# Antibody design against a BFN domain-containing protein

The target is a BFN domain-containing protein from unclassified Armatimonadota.

Target sequence: MKVVGVYEHVEQGSGQPTAFVLLRDSRGRSVLIVIGKFEAMAISLALEGHSADRPLPYDLLNSVVEKMGGSVDRILIDDLWNNTYYAKVGLVVDGKSMEVDSRPSDAIALGLRAHARIYMAESVLEKAAVQEE

Starting antibody Fv, numbered sequentially along each chain: VH: DVQLQESGPSLVKPSQTLSLTCSVTGDSISYGYWSWIRKFPGNRLEYMGYVGYDGETYYNPSLKSRISITRDTSKNQYYLDLNSVTTEDTATYYCANVYNGYWGQGTLVTVSA VL: DIVLTQSPATLSVTPGNSVSLSCRASQSVYFLVHWYQQKSHESPRLLIKAATSRASGIPSRFSGSGSGTDFTLSINSVETEDFGMYFCQQILSLPVTFGGGTKLEIK

This is the structural model for those sequences.
Amino acid sequence: MKVVGVYEHVEQGSGQPTAFVLLRDSRGRSVLIVIGKFEAMAISLALEGHSADRPLPYDLLNSVVEKMGGSVDRILIDDLWNNTYYAKVGLVVDGKSMEVDSRPSDAIALGLRAHARIYMAESVLEKAAVQEE
Amino acid sequence: DVQLQESGPSLVKPSQTLSLTCSVTGDSISYGYWSWIRKFPGNRLEYMGYVGYDGETYYNPSLKSRISITRDTSKNQYYLDLNSVTTEDTATYYCANVYNGYWGQGTLVTVSA
Amino acid sequence: DIVLTQSPATLSVTPGNSVSLSCRASQSVYFLVHWYQQKSHESPRLLIKAATSRASGIPSRFSGSGSGTDFTLSINSVETEDFGMYFCQQILSLPVTFGGGTKLEIK
């Protein structure tokens, strides 16, 4: 999965903008995930190669992983249950793999900063993807 | 303030390769998606493809592997090569980031003997 | 490919009047439509991002609405500088596709 961009939309009757991240796979399947406003800003900054004046929590988190001798290896969005997406942050520490549960928005923000690949389970893509017929 | 500028020849002979350069200022091509689009006589727009922030490419199947899009991040430029052109490839060629809506002014390329 | 159909092809209007331009997609593109203005020999100018978000520096007389398959660009109180071509673009699916355009001209 590649991050295409972050977009805001105001639903009729809502009055408040909702933020989305748009993901696309190598086959052209697209997924929109609702995300929080702060997470949208963090993803947008990473996509544009811009930095905040002070490290964001995701910058700090990546630095902590590195200082402890590890790296962020991959992001996996592995479940969609009750309209909620679930993700895992894949870490490698001393050659051993481990996973940490995360919201997709946080995982994406972290993964972009670590240059980690973003994967989505085929079962999630089958439920969530917008496909051209 | 993002600016895109197309450059290259305005005349190409049939069977040759059309080669264009897009120079980008105000943003880094190491981030986002950088595309080529063409506008035919009669104002029809065709999306040709992109090179993305990770160096991956997408090419419109309509171009049947005639297309190659490459980049040079050190020069902040990306390139279009379109092989084996015919007169049907006569168009105005734009470089653009179509997800954020940034476009160059376009360059007319005429394919004729 | 997702087909975007714009109507009308040409719209004649007296300055000061309001207009609406239509873009219809062959399948749902959610809200992922951009609107552009293009004048002769110029680059396309982004007006509306993601159906409803006015781009930076675009006058408030421009607004966008719609979702799914039906999208509208509205221009309140058209000014003489607004005449030109308008087209929509979807960003949901590859290949990216464009509408055929609406020419806005003085009546």

All structures and binding outcomes here are computed, not measured.

## Design 1: heavy G to T at position 32 and Y to F at position 99

Predicted binding is improved, and this design becomes the incumbent. In CDR-H1, G32 only grazes target L47, whereas T32 packs against target L47 and E48 and forms a backbone-to-backbone hydrogen bond with L47. In CDR-H3, F99 gives up the tyrosine's contacts with target R24, keeps V4 and gains a backbone hydrogen bond to Y7. Better packing around target L47, which heavy Y53 now joins, may explain the gain.

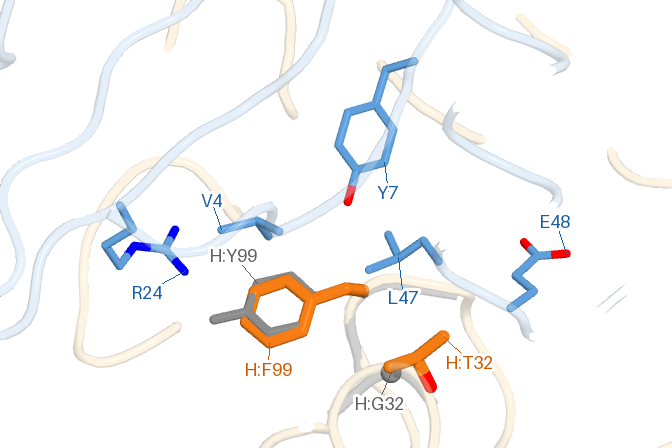
Heavy edits G to T at position 32 and Y to F at position 99 near target V4, Y7, R24, L47 and E48, with old side chains gray, new ones orange and target residues blue. Here and below, any dashes link polar atoms that lie close in one sampled model; the discussion ignores those that don't recur across predictions.

## Design 2: light F to L at position 31, T to D at position 52 and L to P at position 94

These edits are predicted to diminish binding sharply, leaving no reliable model of the complex. In the incumbent, light F31 rests against target H9, F20 and L32, light T52 skirts target E8, and light L94 lies on target R24. Losing the ring, putting an acid near a glutamate or constraining CDR-L3 with proline could each be responsible.

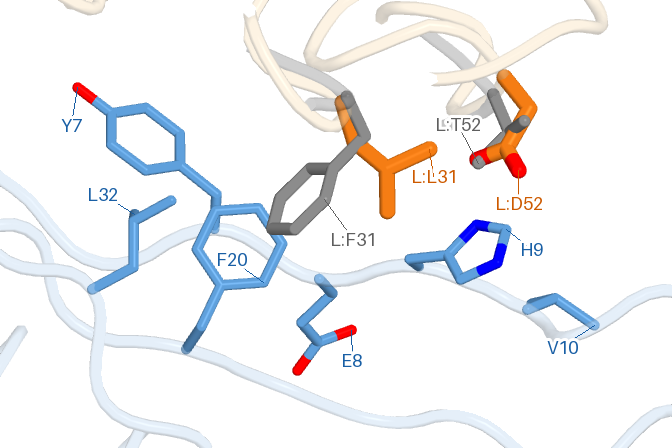
Light edits F to L at position 31 and T to D at position 52, with target Y7, E8, H9, V10, F20 and L32.

## Design 3: heavy D to Q at position 54 and F to N at position 99

Predicted binding improves, so both edits carry forward. In CDR-H2, Q54 replaces a salt bridge to target K2 with a hydrogen bond and keeps the packing. Heavy N99 trades the ring's packing on target V4, and the bond to Y7, for a hydrogen bond to the V4 backbone. Neutral amides seem to suit this strand, though their contributions cannot be separated.

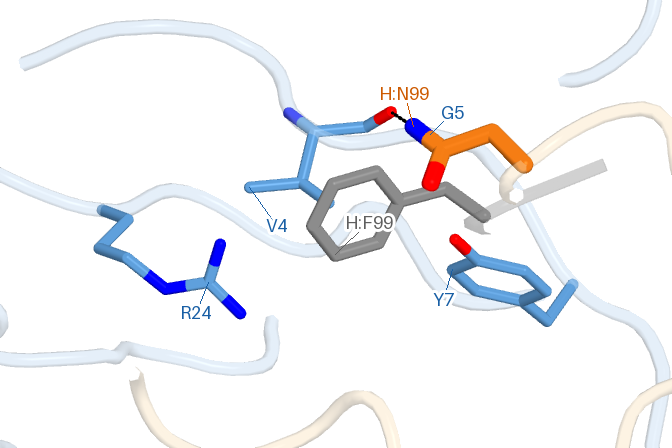
The heavy F to N edit at position 99, with target V4, G5, Y7 and R24.

## Design 4: heavy Q to D at position 54 and light F to S at position 31

Here predicted binding is reduced. Heavy D54 restores the salt bridge to target K2, but neighboring Y53 loses its contacts with target K2 and V3. In CDR-L1, the small S31 keeps target H9 but no longer reaches F20 or L32. Uncovering that hydrophobic patch plausibly costs more than the charge pair returns.

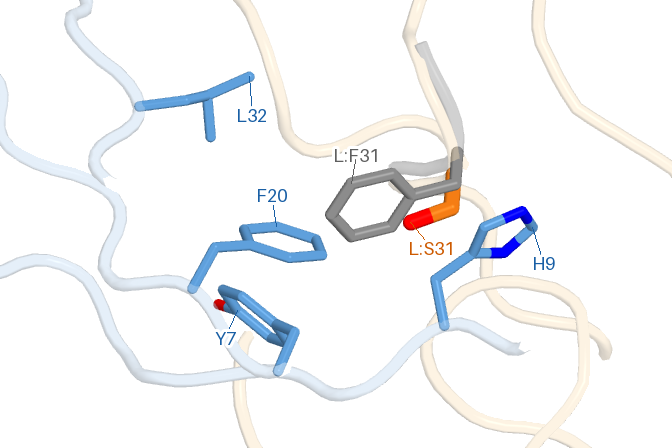
The light F to S edit at position 31, with target Y7, H9, F20 and L32.

## Design 5: light S to D at position 53 and S to G at position 93

Predicted binding is essentially unchanged, and the incumbent stays. In CDR-L2, D53 loses the serine's hydrogen bond to the target E8 backbone, which therefore looks dispensable. Light position 93 only brushes target R24 with either residue.

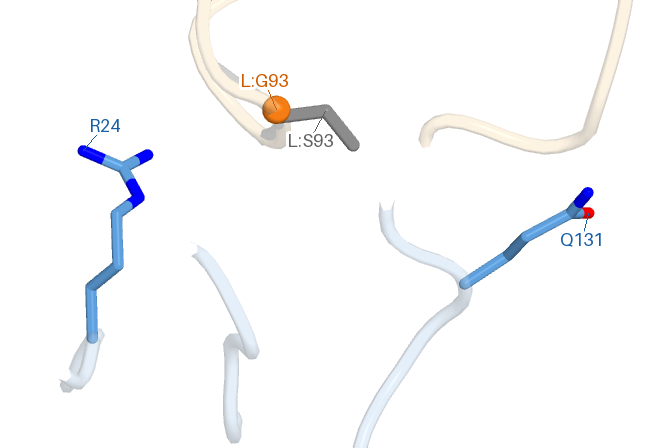
The light S to G edit at position 93, with target R24 and Q131.

## Design 6: heavy Y to G at position 53 and E to R at position 56

Predicted binding falls steeply, and the antibody cannot be placed with confidence. In the incumbent, heavy Y53 packs against target K2, L47 and L112 and hydrogen-bonds to the V3 backbone, none of which glycine's missing side chain can do. Arginine in place of heavy E56 may also repel the adjacent target K2.

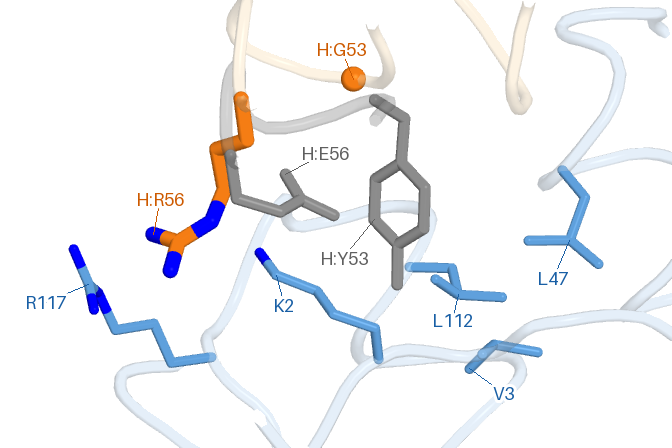
Heavy edits Y to G at position 53 and E to R at position 56, with target K2, V3, L47, L112 and R117.

## Design 7: light L to S at position 92 and L to A at position 94

This pair is predicted to diminish binding. In CDR-L3, S92 loses the leucine's packing on target V130 and its backbone hydrogen bonds to R24 and S30. Light A94 no longer holds target R24. The larger side chains probably help seat the loop where its backbone can bond.

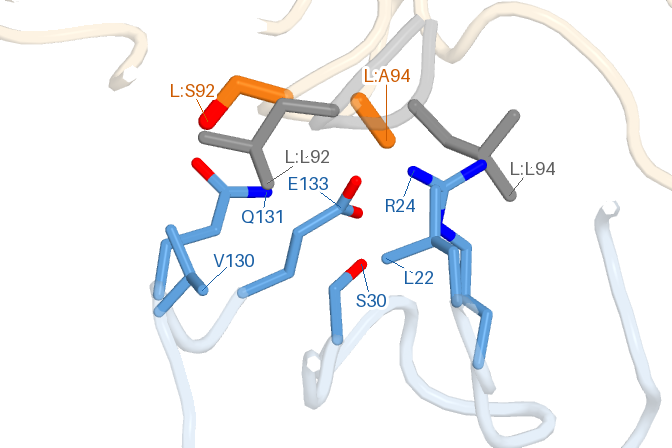
Light edits L to S at position 92 and L to A at position 94, with target L22, R24, S30, V130, Q131 and E133.

## Design 8: heavy Y to W at position 31, light L to I at position 92 and light L to Y at position 94

Predicted binding is greatly reduced. Heavy W31 retains target L47, E48 and G49 and adds H115. Light I92 keeps the leucine's contacts, and light Y94 adds a hydrogen bond to target R24. Heavy Y53 slips off target K2, but the contacts do not explain so large a drop.

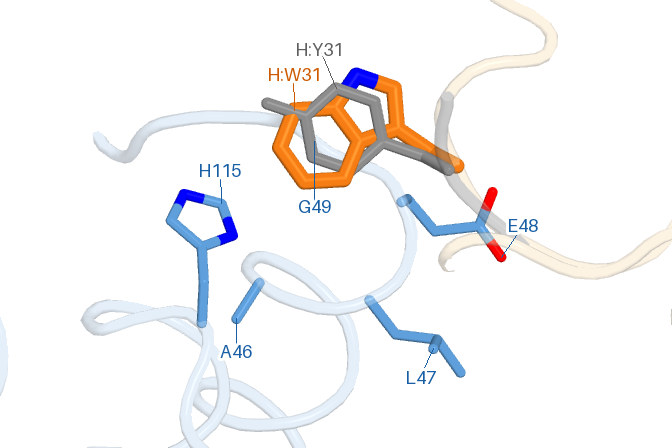
The heavy Y to W edit at position 31, with target A46, L47, E48, G49 and H115.

## Design 9: heavy Q to H at position 54 and N to I at position 100

The result is reduced predicted binding. Heavy H54 engages target K2 much as glutamine does, and heavy I100, like the asparagine, hardly meets target E48. However, heavy N99 loses its bond to the target V4 backbone, suggesting that CDR-H3 is disturbed.

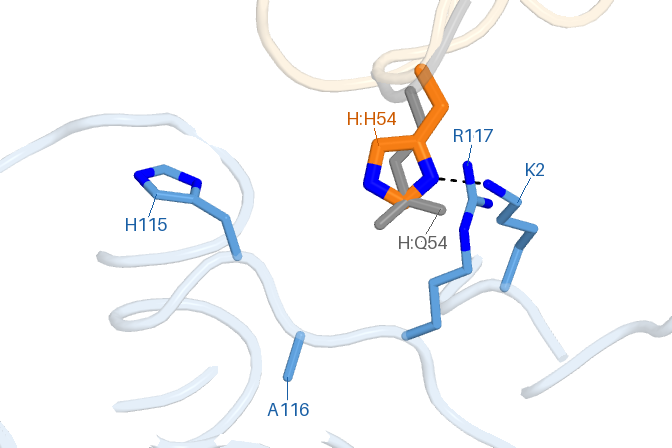
The heavy Q to H edit at position 54, with target K2, H115, A116 and R117.

## Design 10: heavy T to Y at position 32, light Y to W at position 30 and light L to A at position 92

A large reduction in binding is predicted. Heavy Y32 keeps target E48 but loses both the packing and the backbone bond with L47, perhaps because the ring is too bulky. Heavy Y53 also leaves target L47. Light A92 keeps its backbone bonds but releases target V130. Light W30 adds target S30 and V31 to the tyrosine's contacts, apparently without compensating.

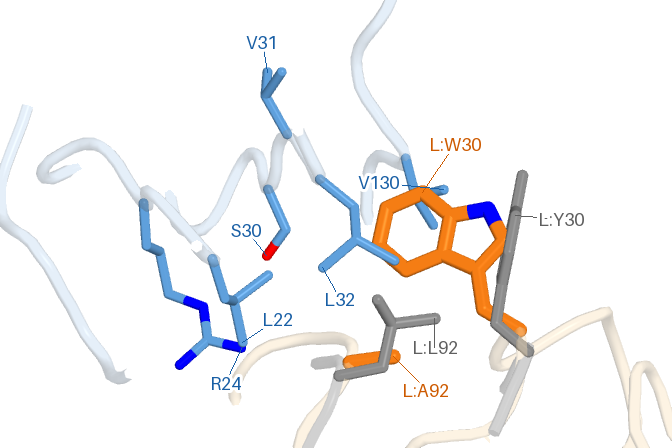
Light edits Y to W at position 30 and L to A at position 92, with target L22, R24, S30, V31, L32 and V130.

## Design 11: heavy D to I at position 27, heavy Y to F at position 31 and light P to N at position 95

Together these are predicted to boost binding, giving a new incumbent. Heavy I27 exchanges a hydrogen bond to target H50 for packing on E48, removing an acid from near that glutamate. Heavy F31 covers target L47, E48 and G49 without needing the hydroxyl. Light position 95 makes no lasting contact either way, but replacing proline may let the chain settle differently, as light D1 and Q27 gain hydrogen bonds to target E132 and Q131, respectively.

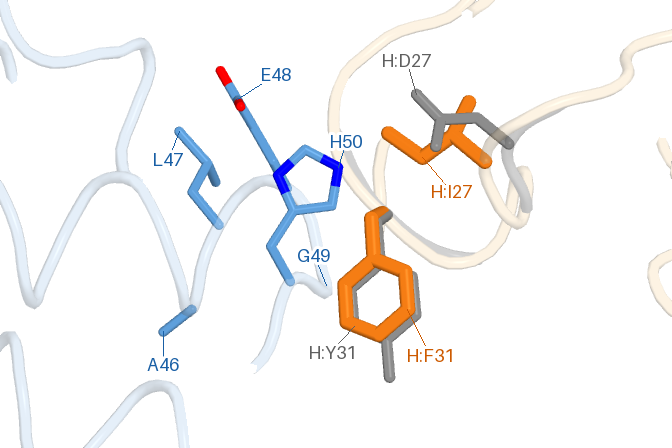
Heavy edits D to I at position 27 and Y to F at position 31, with target A46, L47, E48, G49 and H50.

## Design 12: light F to M at position 31, K to H at position 49 and A to V at position 50

Predicted binding drops markedly. Light M31 touches the same target residues as the phenylalanine, framework H49 remains peripheral, and light V50 adds target F20 to Y7. Light Q27 loses its bond to target Q131. The contacts leave the drop largely unexplained, though a flexible methionine may fit this aromatic patch less well than a ring.

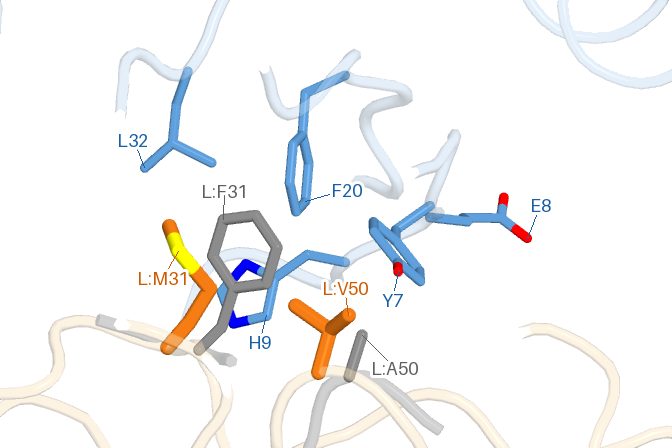
Light edits F to M at position 31 and A to V at position 50, with target Y7, E8, H9, F20 and L32.

## Design 13: heavy F to I at position 31, heavy E to L at position 56 and light S to N at position 93

Predicted binding is severely reduced, with no trustworthy pose. The edits remove the ring over target L47 to G49 and the acid beside target K2. Light S93 has little contact to lose, so the heavy edits are the likelier causes.

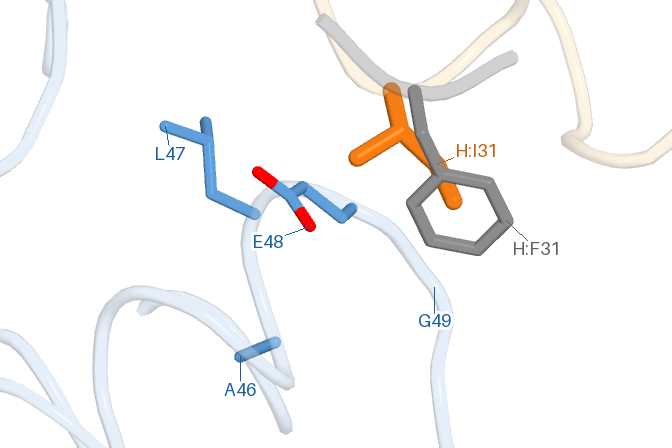
The heavy F to I edit at position 31, laid onto the incumbent's pose, with target A46, L47, E48 and G49.

## Design 14: heavy F to Q at position 31 and light Q to Y at position 27

The model predicts much diminished binding. Polar heavy Q31 keeps target E48 and G49 but loses the hydrophobic L47. Light Y27 packs on target E133, giving up the glutamine's packing on E132 and its hydrogen bonds to the Q131 and E133 backbone. Either loss could matter.

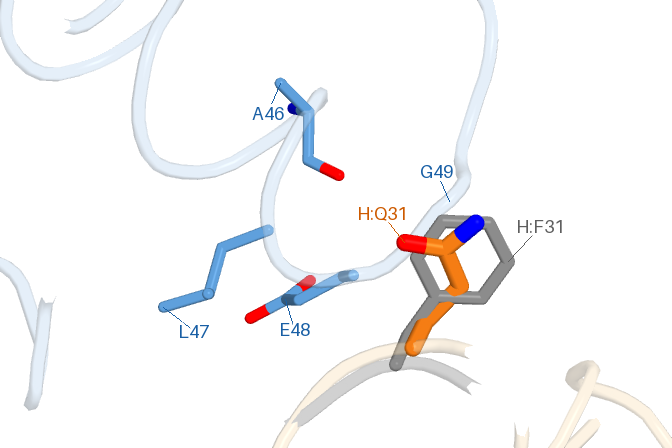
The heavy F to Q edit at position 31, with target A46, L47, E48 and G49.

## Design 15: heavy I to T at position 27 and light S to A at position 53

Predicted binding stays about level, and the incumbent is kept. Heavy T27 draws back from target E48, and light A53 cannot hydrogen-bond to the target E8 backbone. Neither contact appears essential.

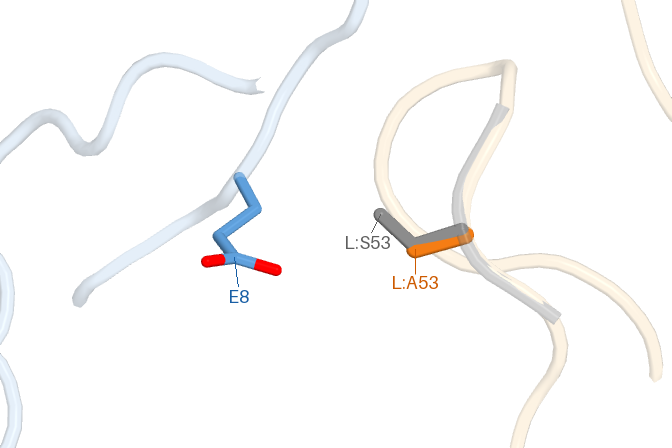
The light S to A edit at position 53, with target E8.

## The final design

Design 11 is the best overall, combining its edits with those retained from designs 1 and 3. Its interface is confidently modelled, and predicted binding is greatly improved over the start.

Final sequence: VH: DVQLQESGPSLVKPSQTLSLTCSVTGISISFTYWSWIRKFPGNRLEYMGYVGYQGETYYNPSLKSRISITRDTSKNQYYLDLNSVTTEDTATYYCANVNNGYWGQGTLVTVSA VL: DIVLTQSPATLSVTPGNSVSLSCRASQSVYFLVHWYQQKSHESPRLLIKAATSRASGIPSRFSGSGSGTDFTLSINSVETEDFGMYFCQQILSLNVTFGGGTKLEIK

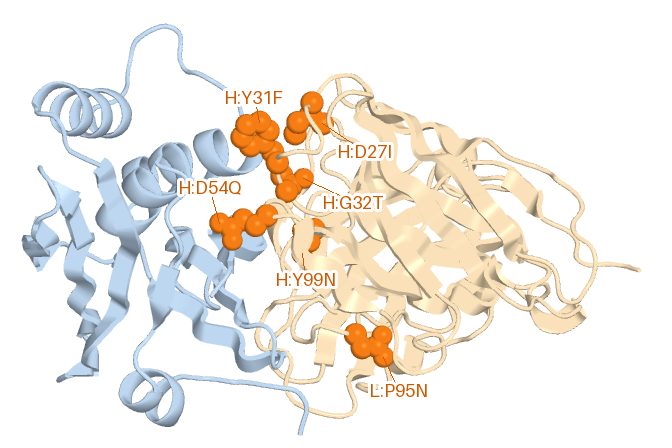
The whole final complex, with the target pale blue, the binder pale orange and side chains that differ from the start as orange spheres.

## What this target wants from a binder

Because edits always come in groups, preferences at single positions are inferences. Around target L47 and E48, the predictions favor phenylalanine at heavy 31, a compact threonine at heavy 32 and tyrosine at heavy 53, which also reaches the target V3 backbone. Along target K2 to V4, they favor glutamine at heavy 54 and asparagine at heavy 99, with heavy Y33 and E56 retained.

On the light chain, they favor phenylalanine at 31 against target H9, F20 and L32, leucines at 92 and 94 against target V130 and R24, and glutamine at 27 beside the target's C-terminal backbone. Heavy 27 and light 53 and 93 tolerate some variation.

The predictions argue against stripping these hydrophobic side chains, adding bulk at heavy 32 or placing a positive charge beside target K2. Extra contacts from larger residues do not by themselves improve predicted binding.